Mutating a nanobody against a glutamine amidotransferase domain

Our target was a glutamine amidotransferase domain-containing protein from Actinomycetes: MIPVAVTQRIVVDPVTGEIRLALDVRWARFLAAAGLIPVPLPLEAALARQVMRAAGCAGLLLTGGNDLGEVPERDELELSLLAAALARRLPVLGVCRGMQLILSAFGGVLQKVEGHVGVQHRLADGRVVNSYHNWGAVEAPREFTVTARHEGVVEAIRHRVAPVVGTMWHPERTDPFDPADLALFTELFRSSDESRHPGRGAWFAHGRPHVGPAEVPAGDRREDSA

Our starting nanobody, numbered sequentially along the chain, was: EVQLVESGGGLVQPGGSLRLSCAASGRGFSLYPLAWYRQAPGKGRELVAGITLVGIPHYADSVKGRFTISRDNAKNTLYLQMNSLRPEDTAVYYCAALRISKETGRPFKLSSKQYWGQGTLVTVSS

Predicted complex (target, then binder):
Amino acid sequence: MIPVAVTQRIVVDPVTGEIRLALDVRWARFLAAAGLIPVPLPLEAALARQVMRAAGCAGLLLTGGNDLGEVPERDELELSLLAAALARRLPVLGVCRGMQLILSAFGGVLQKVEGHVGVQHRLADGRVVNSYHNWGAVEAPREFTVTARHEGVVEAIRHRVAPVVGTMWHPERTDPFDPADLALFTELFRSSDESRHPGRGAWFAHGRPHVGPAEVPAGDRREDSA
Amino acid sequence: EVQLVESGGGLVQPGGSLRLSCAASGRGFSLYPLAWYRQAPGKGRELVAGITLVGIPHYADSVKGRFTISRDNAKNTLYLQMNSLRPEDTAVYYCAALRISKETGRPFKLSSKQYWGQGTLVTVSS
């Protein structure tokens, strides 16, 4: 099974004020079903990177919870981890808040959306997904393809070149787990496990085209268009 | 919390060049979208240029092709290279770090949640 770094929400005990990190118990169940192992990260960025290195994490999962801007320590950690992952072409999957963080990092606009909390959405392909968000986007930065929408709101994105994906729904909260969600996680994180030594008889092999640095848009031309 | 200090302003003739720097102390410099704003006498503060976490620049129309925004995360420094300066570029220039927020509308829009430097004066005059 392949280790994946996971970020955690901050919970403040309402009586004692103690600050705790929490991960929904369904994440371990979901990730295990996808052949993945959750590696929960601490809040301290340098330590979190040491944990990722020590565990040999094949990717980064940005989980939901805490609104952007409400918990500066979590925002700071996750932006640092996203920047490091982008530089190293490490796969990133953002769920709900995690997708919003990705969008914001690329200059995306988030706005209040109605009717997206505690409901289910039917996507254009007929699949039904849960929704637990008050904030969303109606367009994505040009670096992304929109892979799902509901009533004008962007529900999923995929970066055109880098191994970065986002969904607004929570795959861990679906019972039974949706095979499409399991496949997404398996394909993103298991295909990126290029650290396996070639020729050692890995228990699976892949022949997918390599996405190299030459396929990432370079130069300032795109950045100069406002 | 981040602290921002601008430098590099001064008096320059039309057509000249200046490079502004914004040094940051505190954590998280590399984690925030960054921007330069300016305020001319008797006017409001306006965006000059912004740069996203992933290095995508945004420019006001009045400065496109003349100004270049860049960041050096190893030095915790934001830069603005200003070429072909004009008298209308005369202003106090401010460095800003925009805090990520669920309520942020357009990128690099003024917000009460921004961290600000003290400003550096640029005067373009013959």
């Amino acid at each position: 099974m392949i280790p994946v770094a996971v970020t955690q929400r901050i919970v403040v005990d309402p009586v004692t004020g103690e600050i705790r990190l929490a991960l929904d118990v369904r994440w371990a169940r979901f990730l295990a079903a996808a052949g993945l192992i959750p590696v929960p990260l601490p809040l301290e960025a340098a330590l979190a990177r040491q944990v990722m290195r020590a565990a040999g994490c094949a990717g980064l999962l940005l989980t939901g919870g805490n609104d952007l801007g409400e918990v500066p320590e979590r925002d700071e950690l996750e932006l640092s981890l996203l920047a490091a992952a982008l530089a190293r072409r490490l796969p990133v999957l953002g769920v709900c808040r995690g997708m919003q963080l990705i969008l914001s990092a690329f200059g995306g606009v988030l706005q209040k959306v109605e009717g997206h909390v505690g409901v289910q959405h039917r996507l254009a392909d007929g699949r039904v997904v849960n929704s637990y968000h008050n904030w969303g986007a109606v367009e994505a930065p040009r670096e992304f393809t929109v892979t799902a929408r509901h009533e004008g709101v962007v529900e999923a994105i995929r970066h055109r070149v880098a191994p970065v994906v986002g969904t607004m729904w929570h795959p861990e909260r679906t019972d039974p787990f949706d095979p499409a969600d399991l496949a997404l996680f398996t394909e993103l994180f298991r295909s990126s496990d290029e650290s396996r030594h070639p020729g050692r008889g890995a228990w699976f092999a892949h022949g997918r085209p390599h996405v190299g640095p030459a396929e990432v848009p370079a130069g300032d031309r795109r950045e100069d268009s406002a | 919390e981040v602290q921002l200090v601008e430098s590099g302003g001064g008096l320059v003739q039309p057509g000249g060049s200046l490079r502004l720097s914004c040094a940051a102390s505190g954590r998280g410099f590399s984690l925030y979208p960054l921007a330069w704003y300016r305020q001319a006498p008797g006017k409001g503060r306006e965006l000059v240029a912004g740069i996203t976490l992933v290095g995508i620049p945004h420019y006001a129309d009045s400065v496109k092709g003349r100004f270049t925004i860049s960041r050096d995360n190893a030095k915790n420094t934001l830069y603005l290279q200003m070429n072909s300066l004009r008298p209308e570029d005369t202003a106090v220039y401010y460095c800003a770090a925009l805090r990520i927020s669920k309520e942020t509308g357009r990128p690099f829009k003024l917000s009460s949640k921004q961290y600000w430097g003290q400003g550096t004066l640029v005067t373009v005059s013959s």

Every structure and binding effect here was computed rather than measured.

The first design gave the binder glycine in place of Val54, valine in place of Ile56 and histidine in place of Tyr59. In CDR2, Val54 and Ile56 had rested against target Phe106, also reaching Leu86 and Glu143 respectively; Tyr59 had no steady partner. These mutations were expected to weaken binding greatly. No reliable pose emerged, perhaps because smaller side chains covered that hydrophobic patch poorly.

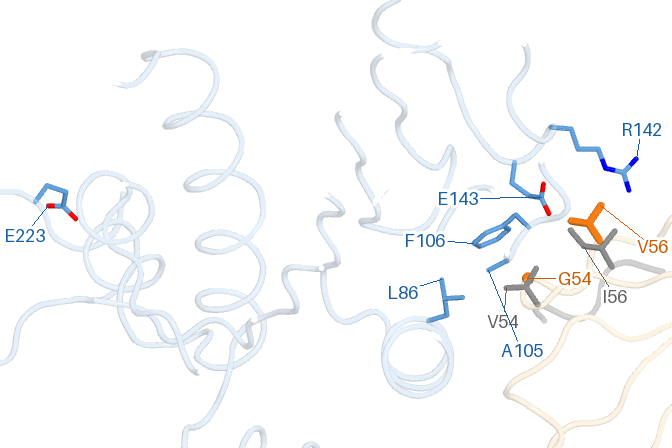
Glycine in place of Val54 and valine in place of Ile56 (old gray, new orange), near target Leu86 and Phe106 (blue). Here and below, any dashes link polar atoms that lie close in one sampled model; the description keeps to bonds found in a majority of the models.

In CDR3 came glycine in place of Lys102, proline in place of Arg106 and alanine in place of Lys109. Lys102 had formed salt bridges with target Asp67 and Glu70, lain against Trp135 and made a backbone hydrogen bond with Leu68. Arg106 had grazed target Val109, while Lys109 was free. The variant was expected to fall far short of the parent. It could not be placed confidently, plausibly for want of Lys102.

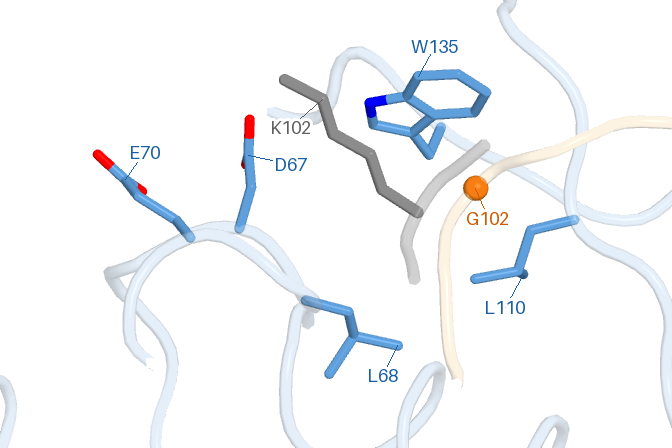
Glycine in place of Lys102, near target Asp67, Glu70 and Trp135.

Next came serine in place of both Arg27 and Leu31, and leucine in place of noncontacting Pro57. In CDR1, Leu31 had leaned on target Glu76 and Leu79, with Arg27 skimming Glu76. Predicted affinity ended up much lower. The pose was uncertain; serine probably could not replace leucine's packing against the helix.

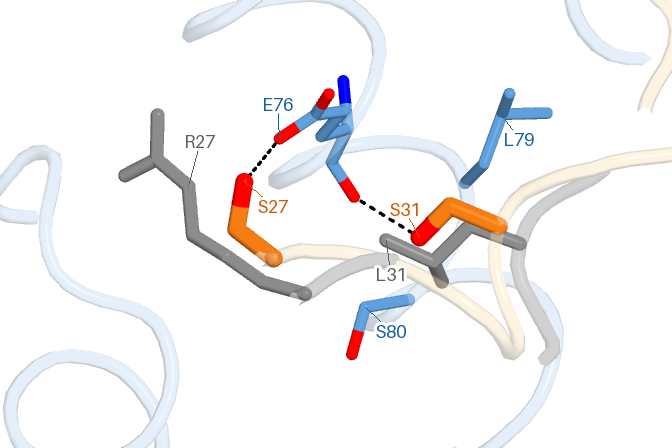
Serine in place of Leu31 and Arg27, near target Glu76 and Leu79.

Another design had valine in place of Ile56, tyrosine in place of Lys102 and phenylalanine in place of Gly105, whose target neighbors had included Phe106, Asp67 and Val109 respectively. These made the nanobody bind far worse in the prediction. No dependable complex appeared, possibly reflecting lost charge and added bulk.

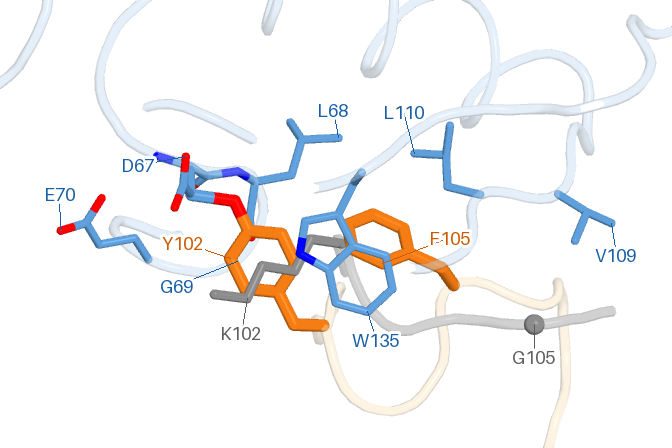
Tyrosine in place of Lys102 and phenylalanine in place of Gly105, near target Asp67 and Val109.

Then came arginine in place of Gly28, phenylalanine in place of noncontacting Tyr59 and isoleucine in place of Gly105. Gly28 had brushed target Glu76, and Gly105 target Val109 and Leu110. The predicted binding outcome was a loss. The pose was unresolved, and either glycine may have supplied needed flexibility.

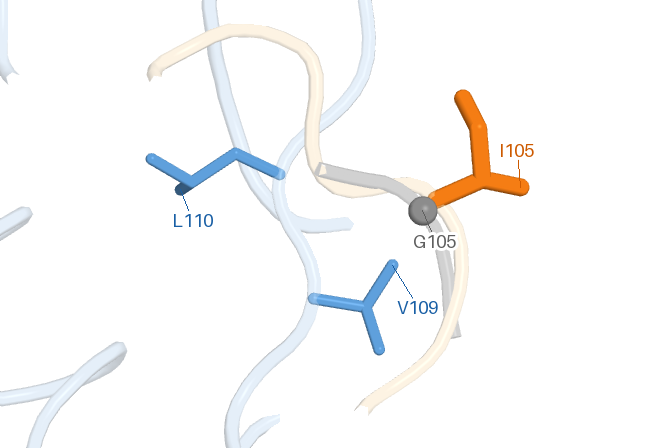
Isoleucine in place of Gly105, near target Val109 and Leu110.

Lysine in place of Arg27, glutamine in place of Leu31 and threonine in place of Val54 altered two neighbors of target Glu76 and one of Phe106. They were expected to weaken binding sharply. No trustworthy pose remained, suggesting that polar groups suited those packing sites poorly.

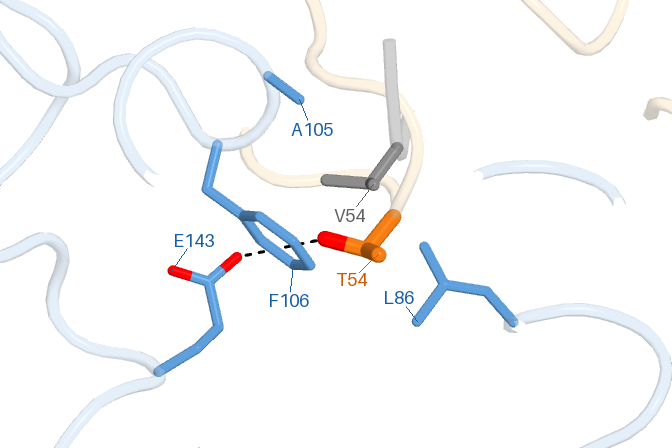
Threonine in place of Val54, near target Leu86 and Phe106.

Back in CDR3 came aspartate in place of Glu103, serine in place of Thr104 and isoleucine in place of Leu110. Glu103 had touched target Trp135, Thr104 had grazed target Val109 and Leu110, and the binder's Leu110 had no steady partner. This variant was expected to surpass the parent by far, and became the new parent.

Asp103 still touched target Trp135, while the other two new residues made no lasting contact. Binder Arg106 gained packing with target Val109 and a salt bridge with Glu139, and Leu31 reached target Pro72, although Ile100 lost target Asp75 and Lys102 lost target Glu70. The shorter side chains may have let the loop settle differently, but no single mutation could be credited.

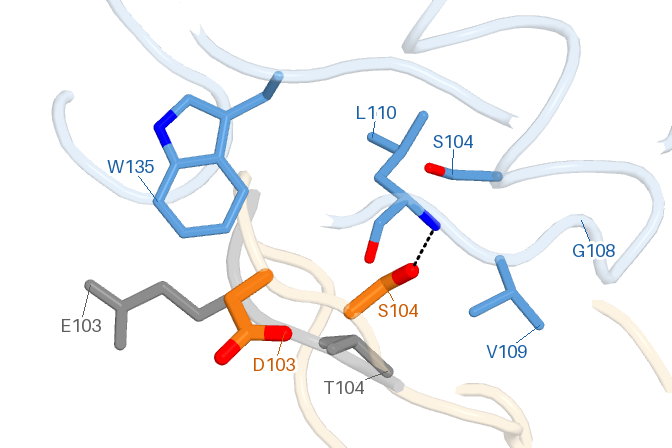
Serine in place of Thr104 and aspartate in place of Glu103, near target Val109 and Trp135.

That parent received leucine in place of Ile100, arginine in place of Lys102 and glutamate in place of Asp103, which had touched target Ser104, Asp67 and Trp135 respectively. The mutations seemed to leave modelled affinity much lower. The pose became unreliable with every charge preserved, so shape and length probably mattered.

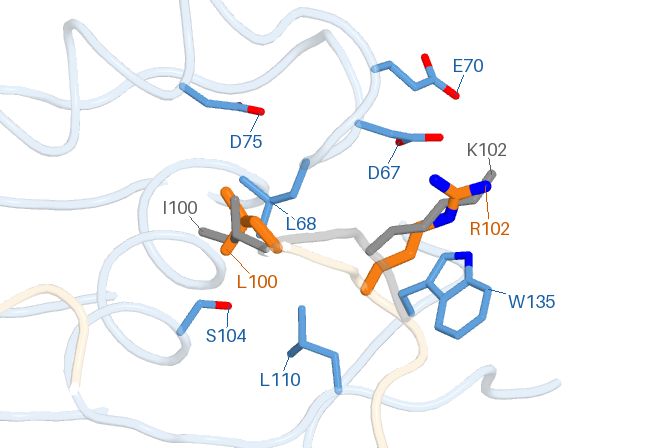
Arginine in place of Lys102 and leucine in place of Ile100, near target Asp67 and Ser104.

Next were phenylalanine in place of Val54, glutamine in place of Ile100 and asparagine in place of Lys102. Val54 had nestled among target Leu86, Ala105 and Phe106; the others had met target Ser104 and Asp67. The nanobody was predicted to bind far worse. It found no convincing placement, perhaps through crowding at position 54 or lost CDR3 contacts.

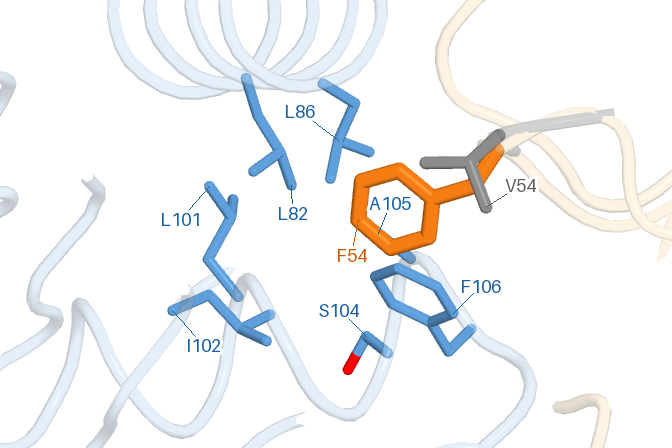
Phenylalanine in place of Val54, laid onto the parent's pose near target Leu86 and Phe106.

Glycine in place of Ser30, tyrosine in place of Asp103 and alanine in place of the binder's noncontacting Ser104 followed. Ser30 had skimmed target Glu76 and Leu79, and Asp103 had met target Trp135. The computed binding outcome was a heavy loss. Without a credible pose, crowding by tyrosine was only a guess.

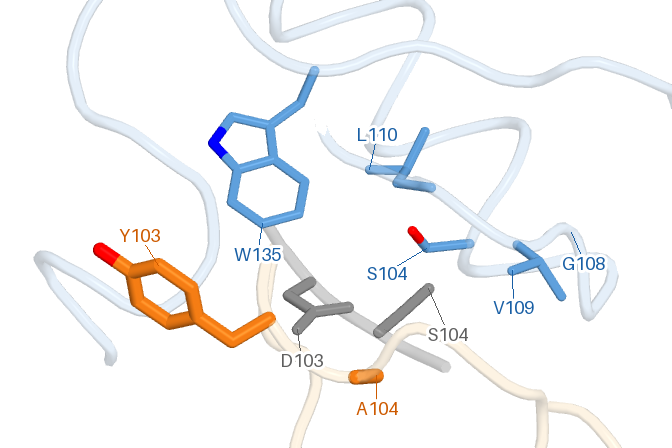
Tyrosine in place of Asp103 and alanine in place of binder Ser104, near target Trp135.

Then came glycine in place of Ser101, glutamine in place of Lys102 and glutamate in place of Asp103. Ser101 had lightly touched target Leu68, Gly69 and Leu110, and the other two had shared target Trp135. The mutations were expected to weaken binding greatly. Gln102 kept Trp135 but lost the salt bridge to target Asp67 and the bond to Leu68. Glu103 traded Trp135 for a backbone bond with target Leu110, and Arg106 lost its partners. Neutral glutamine apparently reproduced only part of lysine's role.

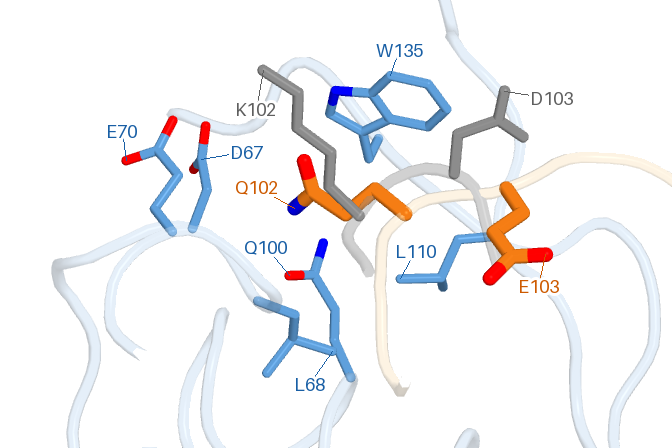
Glutamine in place of Lys102 and glutamate in place of Asp103, near target Asp67 and Trp135.

Another design put tyrosine in place of both Leu31 and Ile56, and lysine in place of Arg106. Their target partners had included Pro72, Phe106 and Glu139 respectively. It was expected to fall well short of the parent. Its placement was uncertain, and the rings may have been too large.

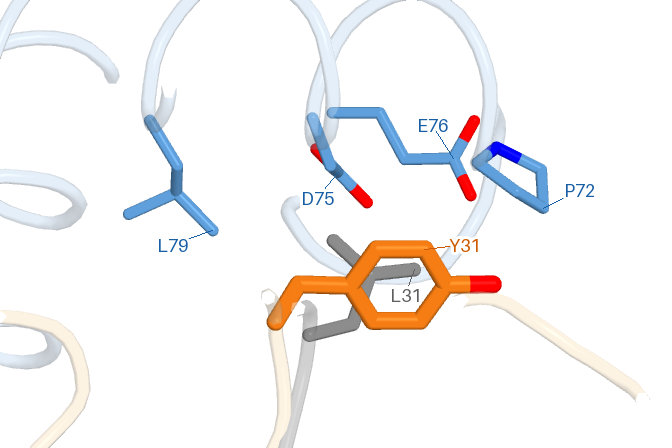
Tyrosine in place of Leu31, laid onto the parent's pose near target Pro72, Asp75 and Glu76.

Arginine in place of Lys102, glutamate in place of Asp103 and proline in place of Arg106 changed the partners of target Asp67, Trp135 and Glu139. Predicted affinity came out far lower. No firm pose emerged, as before when arginine and glutamate were paired here, suggesting that the longer pair fitted badly.

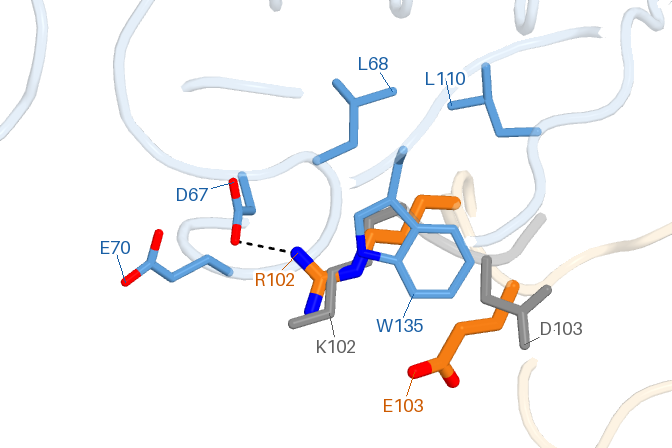
Arginine in place of Lys102 and glutamate in place of Asp103, near target Asp67 and Trp135.

Next came aspartate in place of Ser30, asparagine in place of Ser101 and lysine in place of Gly105, which had brushed target Glu76, Leu68 and Val109 respectively. These made the modelled nanobody bind far worse. The pose shifted: binder Ser104 and Lys105 gained backbone bonds with target Leu110, but Leu31 lost target Pro72 and Asp75. The larger residues may have displaced the binder.

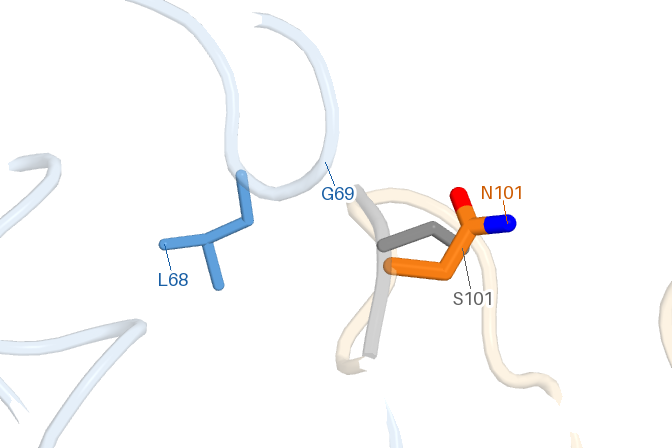
Asparagine in place of Ser101, near target Leu68 and Gly69.

Threonine in place of Pro33, proline in place of Arg106 and glutamate in place of Lys109 followed. Only Arg106 had held steady contacts, with target Val109 and Glu139. The predicted binding outcome was a large gain, making this the parent. Pro106 kept target Val109 without the salt bridge, while binder Thr52 and Arg99 gained hydrogen bonds to the target backbone at Ala105 and Gly69. Proline may have steadied the loop, though its effect was never isolated; both earlier designs containing it had also replaced Lys102.

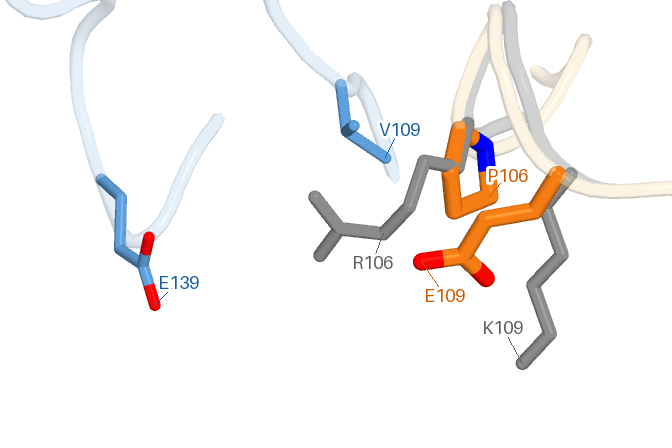
Proline in place of Arg106 and glutamate in place of Lys109, with target Val109 and Glu139.

This parent received glutamate in place of Asp103, phenylalanine in place of Glu109 and leucine in place of Ile110. Only Asp103 had steadily touched the target, at Trp135. The mutations were expected to weaken binding. Glu103 kept that contact and binder Ser104 gained hydrogen bonds, while Leu53 lost its backbone bond with target Ala105. These mixed changes did not clearly explain the result.

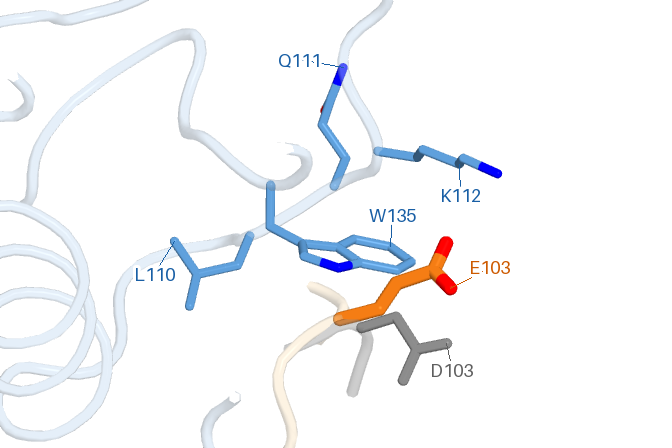
Glutamate in place of Asp103, near target Leu110 and Trp135.

The best predicted binder therefore carried Thr33, Asp103, Ser104, Pro106, Glu109 and Ile110: EVQLVESGGGLVQPGGSLRLSCAASGRGFSLYTLAWYRQAPGKGRELVAGITLVGIPHYADSVKGRFTISRDNAKNTLYLQMNSLRPEDTAVYYCAALRISKDSGPPFEISSKQYWGQGTLVTVSS

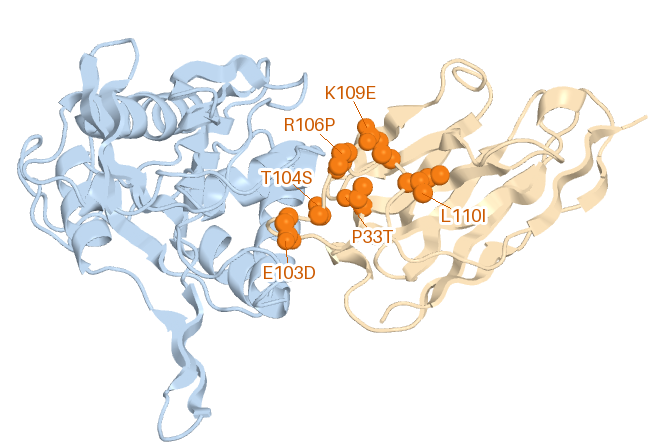
The final complex, with the target pale blue, the binder pale orange and mutated side chains as orange spheres.

So what did this target want? The predictions favored moderately sized aliphatic residues against its helices: Leu31 by target Pro72 and Glu76, Leu53 by target Leu79, Val54 and Ile56 around target Phe106, and Ile100 by target Ser104. Binder Thr52 and Arg99 added hydrogen bonds to the target backbone. In CDR3, the predictions favored Lys102 between target Asp67 and Trp135, followed by short Asp103, small Ser104 and Gly105, and Pro106. They disfavored designs that replaced Lys102, enlarged its neighbors, or made the hydrophobic contacts smaller, polar or aromatic, though each preference was inferred from mutations made in groups.